Reshaping a minibinder against a DUF306 domain

The target is a DUF306 domain-containing protein.

Target sequence: MKPSLALFASAALILGGCASQETTLETEQAYQVDWVGAQPTMDYSHISLTFDGQGRAFGNGGCNHWFASYTLQDDLLQFGAIGSTRRLCAAEIMEQERRFLALLQSVQHWDISPSDELRLWPAEGKPLRLVPEHD

Starting binder: MLAKATVNYDEFKELLEKVGFEHLEKAAKLLKKRGLDKENEFTASIERDSDNDIYIFATTPDGEQHVFVEDKRGVEEIEFLQ

A model of the two together, with the target as the first chain:
């Protein structure tokens, strides 16, 4: 039996008309990470995260691509072991990437801030703060 | 999601071409090293990140998942060493 000709290009990142609901984590939405705990990300780096809605999260850590499985129940969010590519970049970018991946691995829950930032919280300390990519 | 299908090796290469994956032979070699050849079917999911780089999630018949990423520099496998 042939696979269906199910090429679903593009799908559209369609968030038609509705604002994000605060109780629902958006999937198939690319986010940029603006803060890793107490430190803003460097302007010339790009840290990104997408949840695929099928238990996989992926993106860029500034230098390397990363992937992890995740589980989600209400506001509880946990990532499995995080894998990455193994490229070398400037030391400060590698250190920011390391901090990002470490904090990501420690995330336990999420929420949406009053300013519509996605926040991913560890048990203790400051969160990852993310905004939807639209620039 | 750019694509999701159960494919063999030849169908996989056609799928990559359709989604604009440029390093077809390198991706095929990486999959072949993981036992994904013309004699096997596997599940492939393909996603694009915000940098327009392409992720390939390949699940072997025995349930192992392998992840590859193409960017402008080429194709690499995501590793969980460390």
């Amino acid at each position: 039996m042939k696979p269906s000709l199910a090429l679903f290009a593009s799908a559209a990142l369609i968030l038609g008309g509705c604002a994000s609901q605060e109780t629902t984590l958006e999937t198939e939405q690319a986010y940029q990470v603006d803060w890793v705990g107490a430190q803003p990300t460097m302007d010339y780096s790009h840290i990104s995260l997408t949840f695929d809605g099928q238990g996989r999260a992926f993106g860029n850590g500034g230098c390397n691509h990363w992937f992890a499985s995740y589980t989600l129940q209400d506001d509880l969010l946990q990532f499995g072991a995080i894998g990455s590519t193994r490229r070398l970049c400037a030391a400060e970018i590698m250190e920011q990437e390391r901090r990002f991946l470490a904090l990501l691995q420690s995330v336990q829950h999420w929420d949406i801030s009053p300013s519509d930032e996605l926040r991913l919280w560890p048990a203790e300390g400051k969160p990852l703060r993310l905004v939807p990519e639209h620039d | 999601m750019l694509a999701k299908a159960t494919v063999n090796y030849d169908e996989f290469k056609e799928l990559l071409e359709k989604v604009g994956f440029e390093h077809l032979e390198k991706a095929a070699k990486l999959l072949k090293k993981r036992g994904l050849d013309k004699e096997n079917e596997f599940t492939a999911s393909i996603e694009r990140d915000s940098d327009n780089d392409i992720y390939i999630f390949a699940t072997t018949p025995d349930g192992e998942q392998h992840v590859f990423v193409e960017d402008k520099r080429g194709v690499e496998e995501i590793e969980f060493l460390q």

Nothing here is measured in a lab: the structures and all effects on binding are a model's predictions.

Problem: In the starting design, our first reference, the binder's loop residue F80 rests against target F67, A81, I82 and G83. How does F80M change predicted affinity?

Solution: It probably raises it, and F80M joins the reference. Methionine keeps to A81, I82 and G83, while binder L81 gains a backbone hydrogen bond with target I82. A flexible side chain may let this loop settle closer than a rigid ring does.

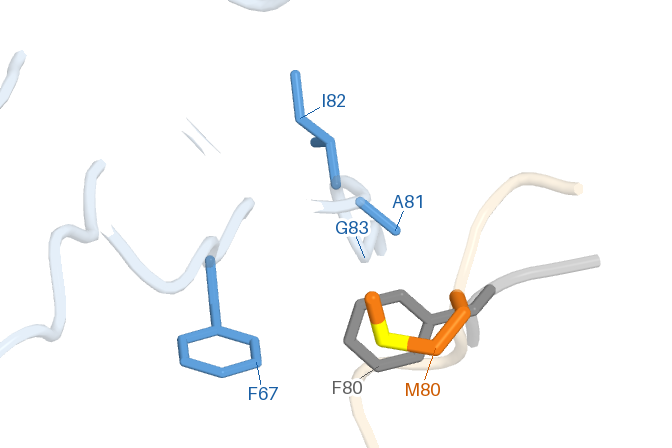
F80M beside target F67, A81, I82 and G83, with the old side chain gray, the new one orange and target residues blue. Each close-up shows one of several predicted models, with close polar atoms joined by dashes; the discussion ignores those that don't recur across predictions.

Problem: Binder Y55, on strand 3, touches target F58, G59 and H65, and hydrogen bonds to H65 and the G59 backbone. Would the Y55L variant bind less well than the reference?

Solution: No, it is predicted to bind about as well, and Y55 stays. Leucine retains only the F58 contact, which suggests that covering this ring matters more than the tyrosine's hydrogen bonds.

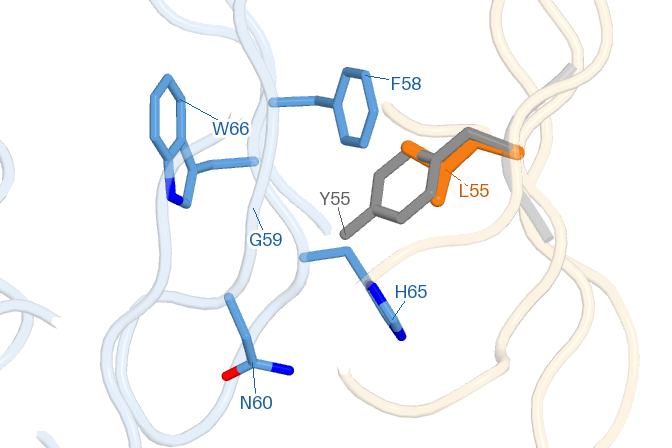
Y55L with target F58, G59, N60, H65 and W66.

Problem: Binder Q65, on strand 4, hydrogen bonds to target R56 and leans on target F67. If we only have budget for variants that improve binding, does Q65M qualify?

Solution: It doesn't; predicted binding is flat. Methionine lies against R56 and F67, so added nonpolar contact may just offset the lost hydrogen bond.

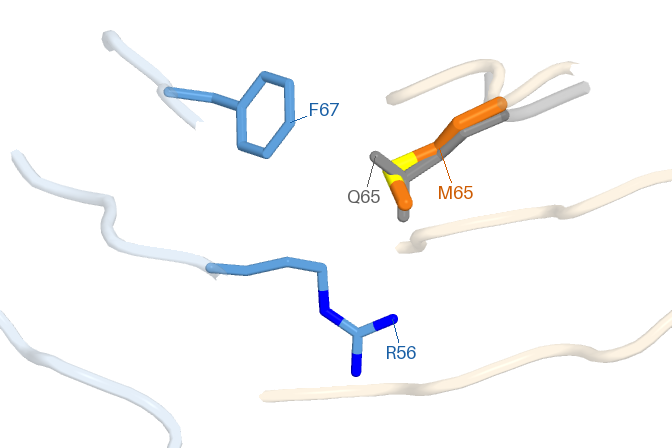
Q65M with target R56 and F67.

Problem: The binder's loop residue L81 touches target I82 and S84 and shares a backbone hydrogen bond with I82. How is binding affected by L81Q?

Solution: Hardly at all, by the prediction, so L81 remains. Glutamine only grazes target A81, I82 and G83, and the backbone bond goes. Contacts gained elsewhere, including binder E76 with target R87, may compensate.

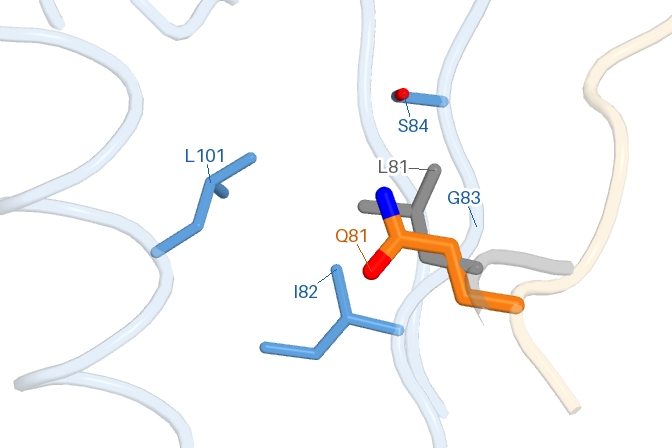
L81Q with target I82, G83, S84 and L101.

Problem: Binder I78, in the same loop, sits against target H65, F67, G83 and S84. Does I78A compromise recognition of the target?

Solution: No, predicted recognition improves, and the reference becomes F80M+I78A. Alanine touches F67, S84 and T85. Binder E76 regains contact with target R87, though binder E79 loses its salt bridge to target R86. The branched isoleucine may be too bulky for a spot where the chains run close together.

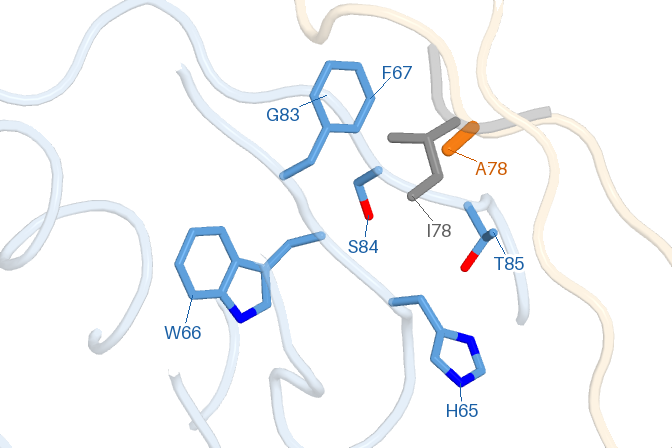
I78A with target H65, W66, F67, G83, S84 and T85.

Problem: Binder R73, in the loop between strands 4 and 5, lies against target R87 despite their shared positive charge. What does R73P do to affinity?

Solution: It probably lowers it sharply, so R73 stays. Proline makes no lasting contact with the target. Arginines can stack despite their charges, and that pairing may be valuable. Proline could also strain the turn between binder D71 and E76, which both meet R87.

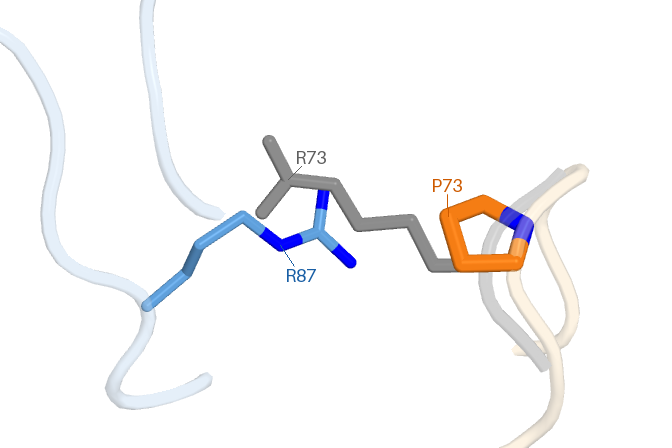
R73P with target R87.

Problem: Binder Q65 now meets the target only through its hydrogen bond to R56. Would Q65L bind less well than the reference?

Solution: No, it is expected to bind better, and the reference becomes F80M+I78A+Q65L. Leucine gives up the hydrogen bond and settles on target F67. Methionine also reached that ring on an earlier reference without a gain, so the contact alone is no explanation. Leucine's compact, less flexible shape may fit better.

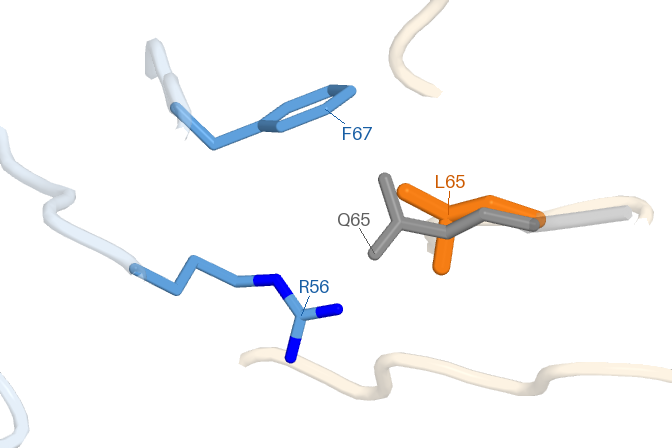
Q65L with target R56 and F67.

Problem: The binder's loop residue E79 forms a backbone hydrogen bond with target S84. Does E79Q earn a place on a budget reserved for improvements?

Solution: It doesn't; computed binding is level. Glutamine keeps the same bond, which needs no particular side chain. With the R86 salt bridge already gone, the charge apparently contributes little.

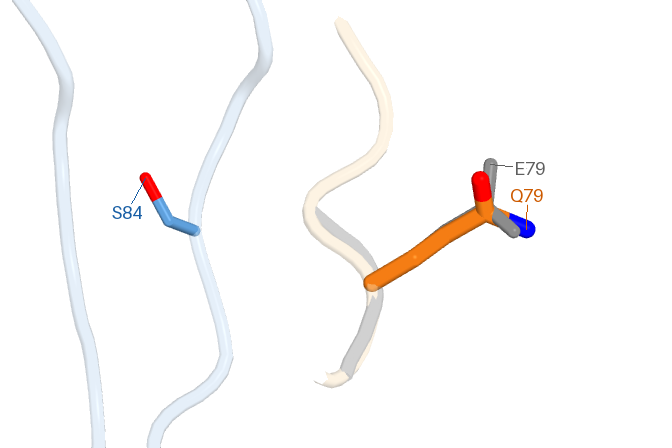
E79Q with target S84.

Problem: Binder F57, on strand 3, nestles against target R56, F58 and F67. How does binding respond to F57V?

Solution: Very negatively, in the prediction, so F57 is kept. Valine touches only R56. It is probably too short to reach the target's aromatic rings, and a restored salt bridge from binder E79 to target R86 does not make up the loss.

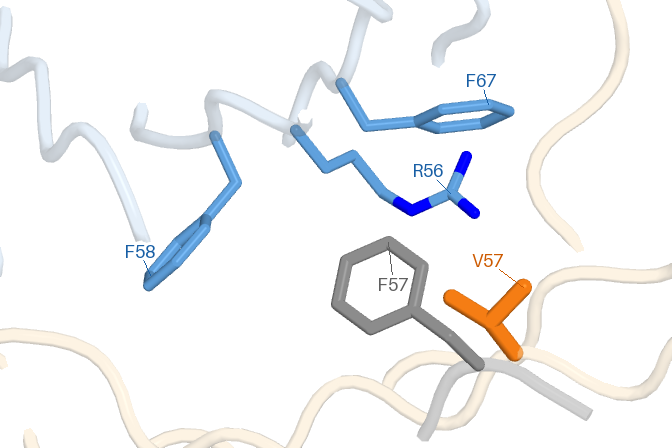
F57V with target R56, F58 and F67.

Problem: Starting again from binder F57 and its contacts with target R56, F58 and F67, does F57Y compromise recognition?

Solution: Yes, predicted recognition is badly compromised, and phenylalanine stays. Tyrosine holds R56 and F67 but, like valine, loses F58. Binder L65 also leaves F67, and new hydrogen bonds from binder Y55 and D71 to target H65 bring no rescue. The added hydroxyl probably shifts the ring in a snug, nonpolar site.

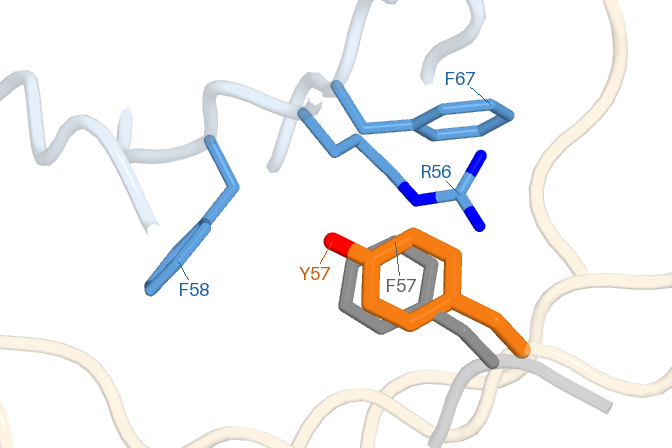
F57Y with target R56, F58 and F67.

Problem: Binder L81 still lies along target I82 and S84, with its backbone bonded to I82. How does L81W change affinity?

Solution: It probably leaves it about unchanged, and the reference stands. Tryptophan keeps those contacts, reaches target G83 and L101, and hydrogen bonds to S84. Since neither glutamine's sparse contact nor tryptophan's broad contact matters much, this position looks peripheral.

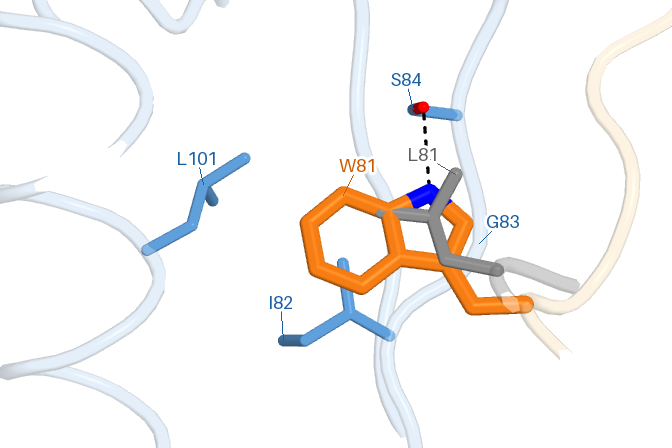
L81W with target I82, G83, S84 and L101.

Problem: The reference now carries Q65L, and binder R73 still rests beside target R87. Would R73P bind less well in this setting?

Solution: Yes, far less well by the prediction, and it is again set aside. Proline once more has no stable partner on the target. The repeat cannot tell us whether the lost arginine or a constrained backbone is responsible.

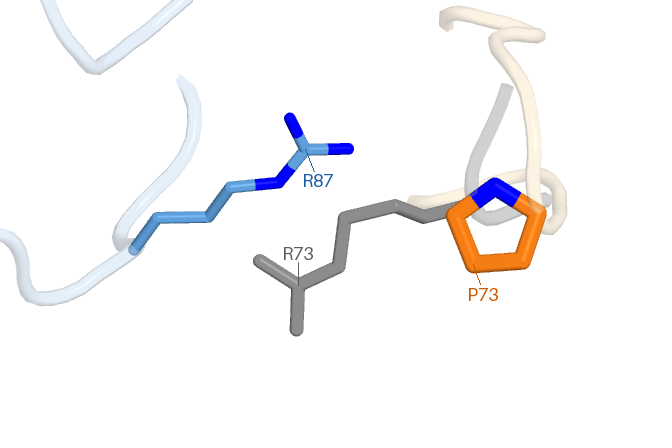
R73P with target R87, in the design carrying Q65L.

Problem: Binder E79 holds target S84 through its backbone alone. If only gains are worth paying for, does E79V qualify?

Solution: It doesn't; modelled binding barely moves. Valine preserves the backbone bond and touches target R86, while binder D51 gains a hydrogen bond to target N60. Charged, neutral and nonpolar side chains fare alike at 79, suggesting that the backbone does the work.

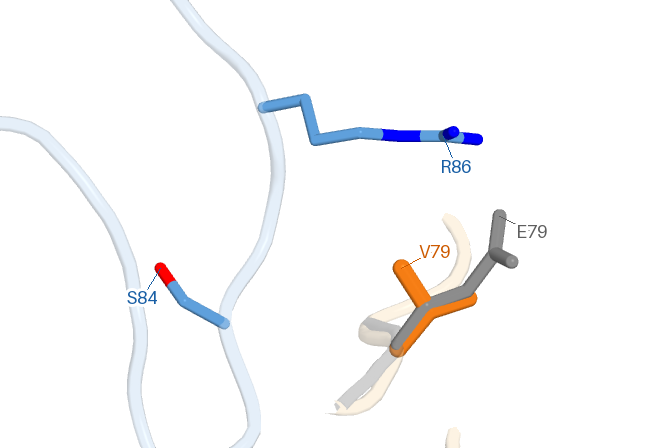
E79V with target S84 and R86.

Problem: Binder D53, on strand 3, touches target H65 and hydrogen bonds to it. How is binding affected by D53Y?

Solution: Negatively, the prediction says, so D53 remains. Tyrosine lies against the histidine without bonding to it, and binder Y55 and D71 hydrogen bond to H65 instead. A short, acidic side chain may simply be the better partner for this polar ring.

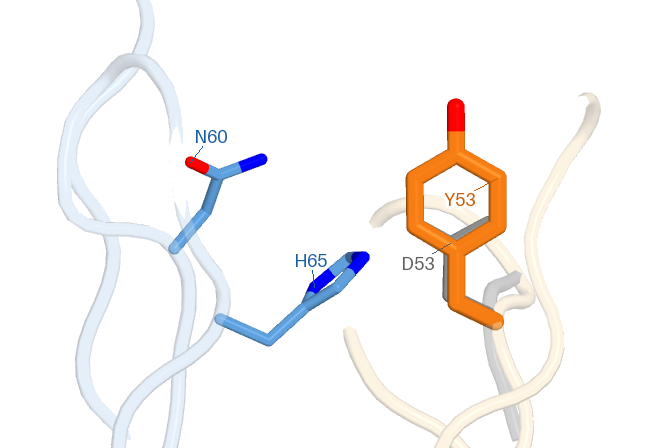
D53Y with target N60 and H65.

Problem: In the current reference, binder M80 contacts target F67, A81 and I82. Does M80I compromise recognition?

Solution: No, predicted recognition is essentially unaffected, and M80 stays. Isoleucine keeps F67 and A81 while losing I82. The earlier gain here may therefore owe more to shedding the aromatic ring than to methionine's flexibility.

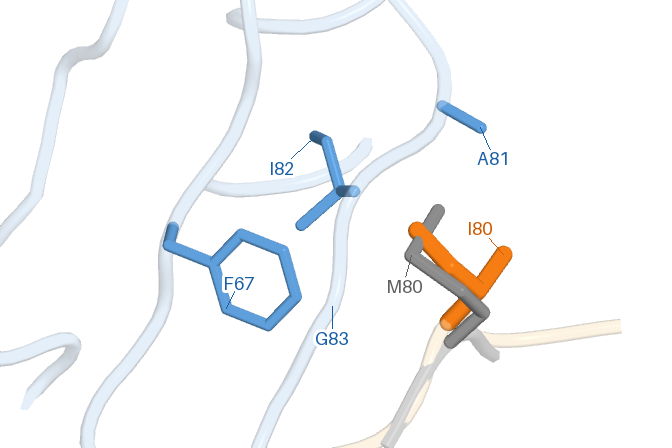
M80I with target F67, A81, I82 and G83.

Problem: Binder S45, on strand 2, only brushes target R56. How does S45Y change affinity?

Solution: It probably lowers it, so serine is retained. Tyrosine touches target D52 and hydrogen bonds to it, and these new contacts do not explain the decline. One possibility is that covering the aspartate costs more in lost hydration than the bond repays.

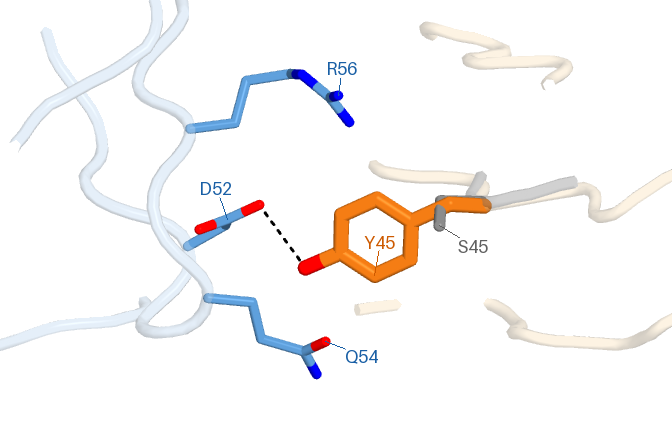
S45Y with target D52, Q54 and R56.

The best design overall is F80M+I78A+Q65L. It is predicted to bind far better than the starting design, and its modelled interface is a confident one.

Final binder: MLAKATVNYDEFKELLEKVGFEHLEKAAKLLKKRGLDKENEFTASIERDSDNDIYIFATTPDGELHVFVEDKRGVEEAEMLQ

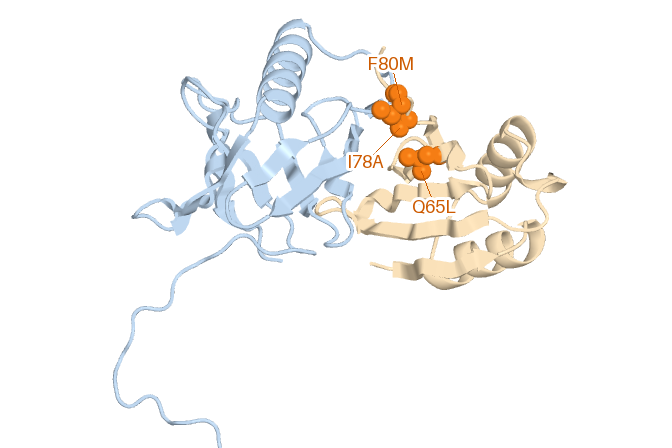
The final complex, with the target pale blue, the binder pale orange and the side chains that differ from the start as orange spheres.

The predictions favor a closely fitted nonpolar patch over target F58 and F67. At its center, binder position 57 wants phenylalanine, with both valine and tyrosine faring far worse. Around it, the favored choices are leucine at 65, a small alanine at 78, and methionine or isoleucine at 80. Position 55 accepts tyrosine or leucine, either of which reaches target F58.

At the polar rim, the predictions favor keeping binder D53 against target H65 and binder R73 beside target R87, where binder D71 and E76 also sit, though those two were never varied. Binder positions 79 and 81 meet target S84 and I82 through backbone hydrogen bonds and tolerate quite different side chains. The mutations to avoid are proline at 73, tyrosine at 45 or 53, and any change at 57 that gives up target F58. In these predictions, a good fit around target F67 counts for more than extra contacts at the edges.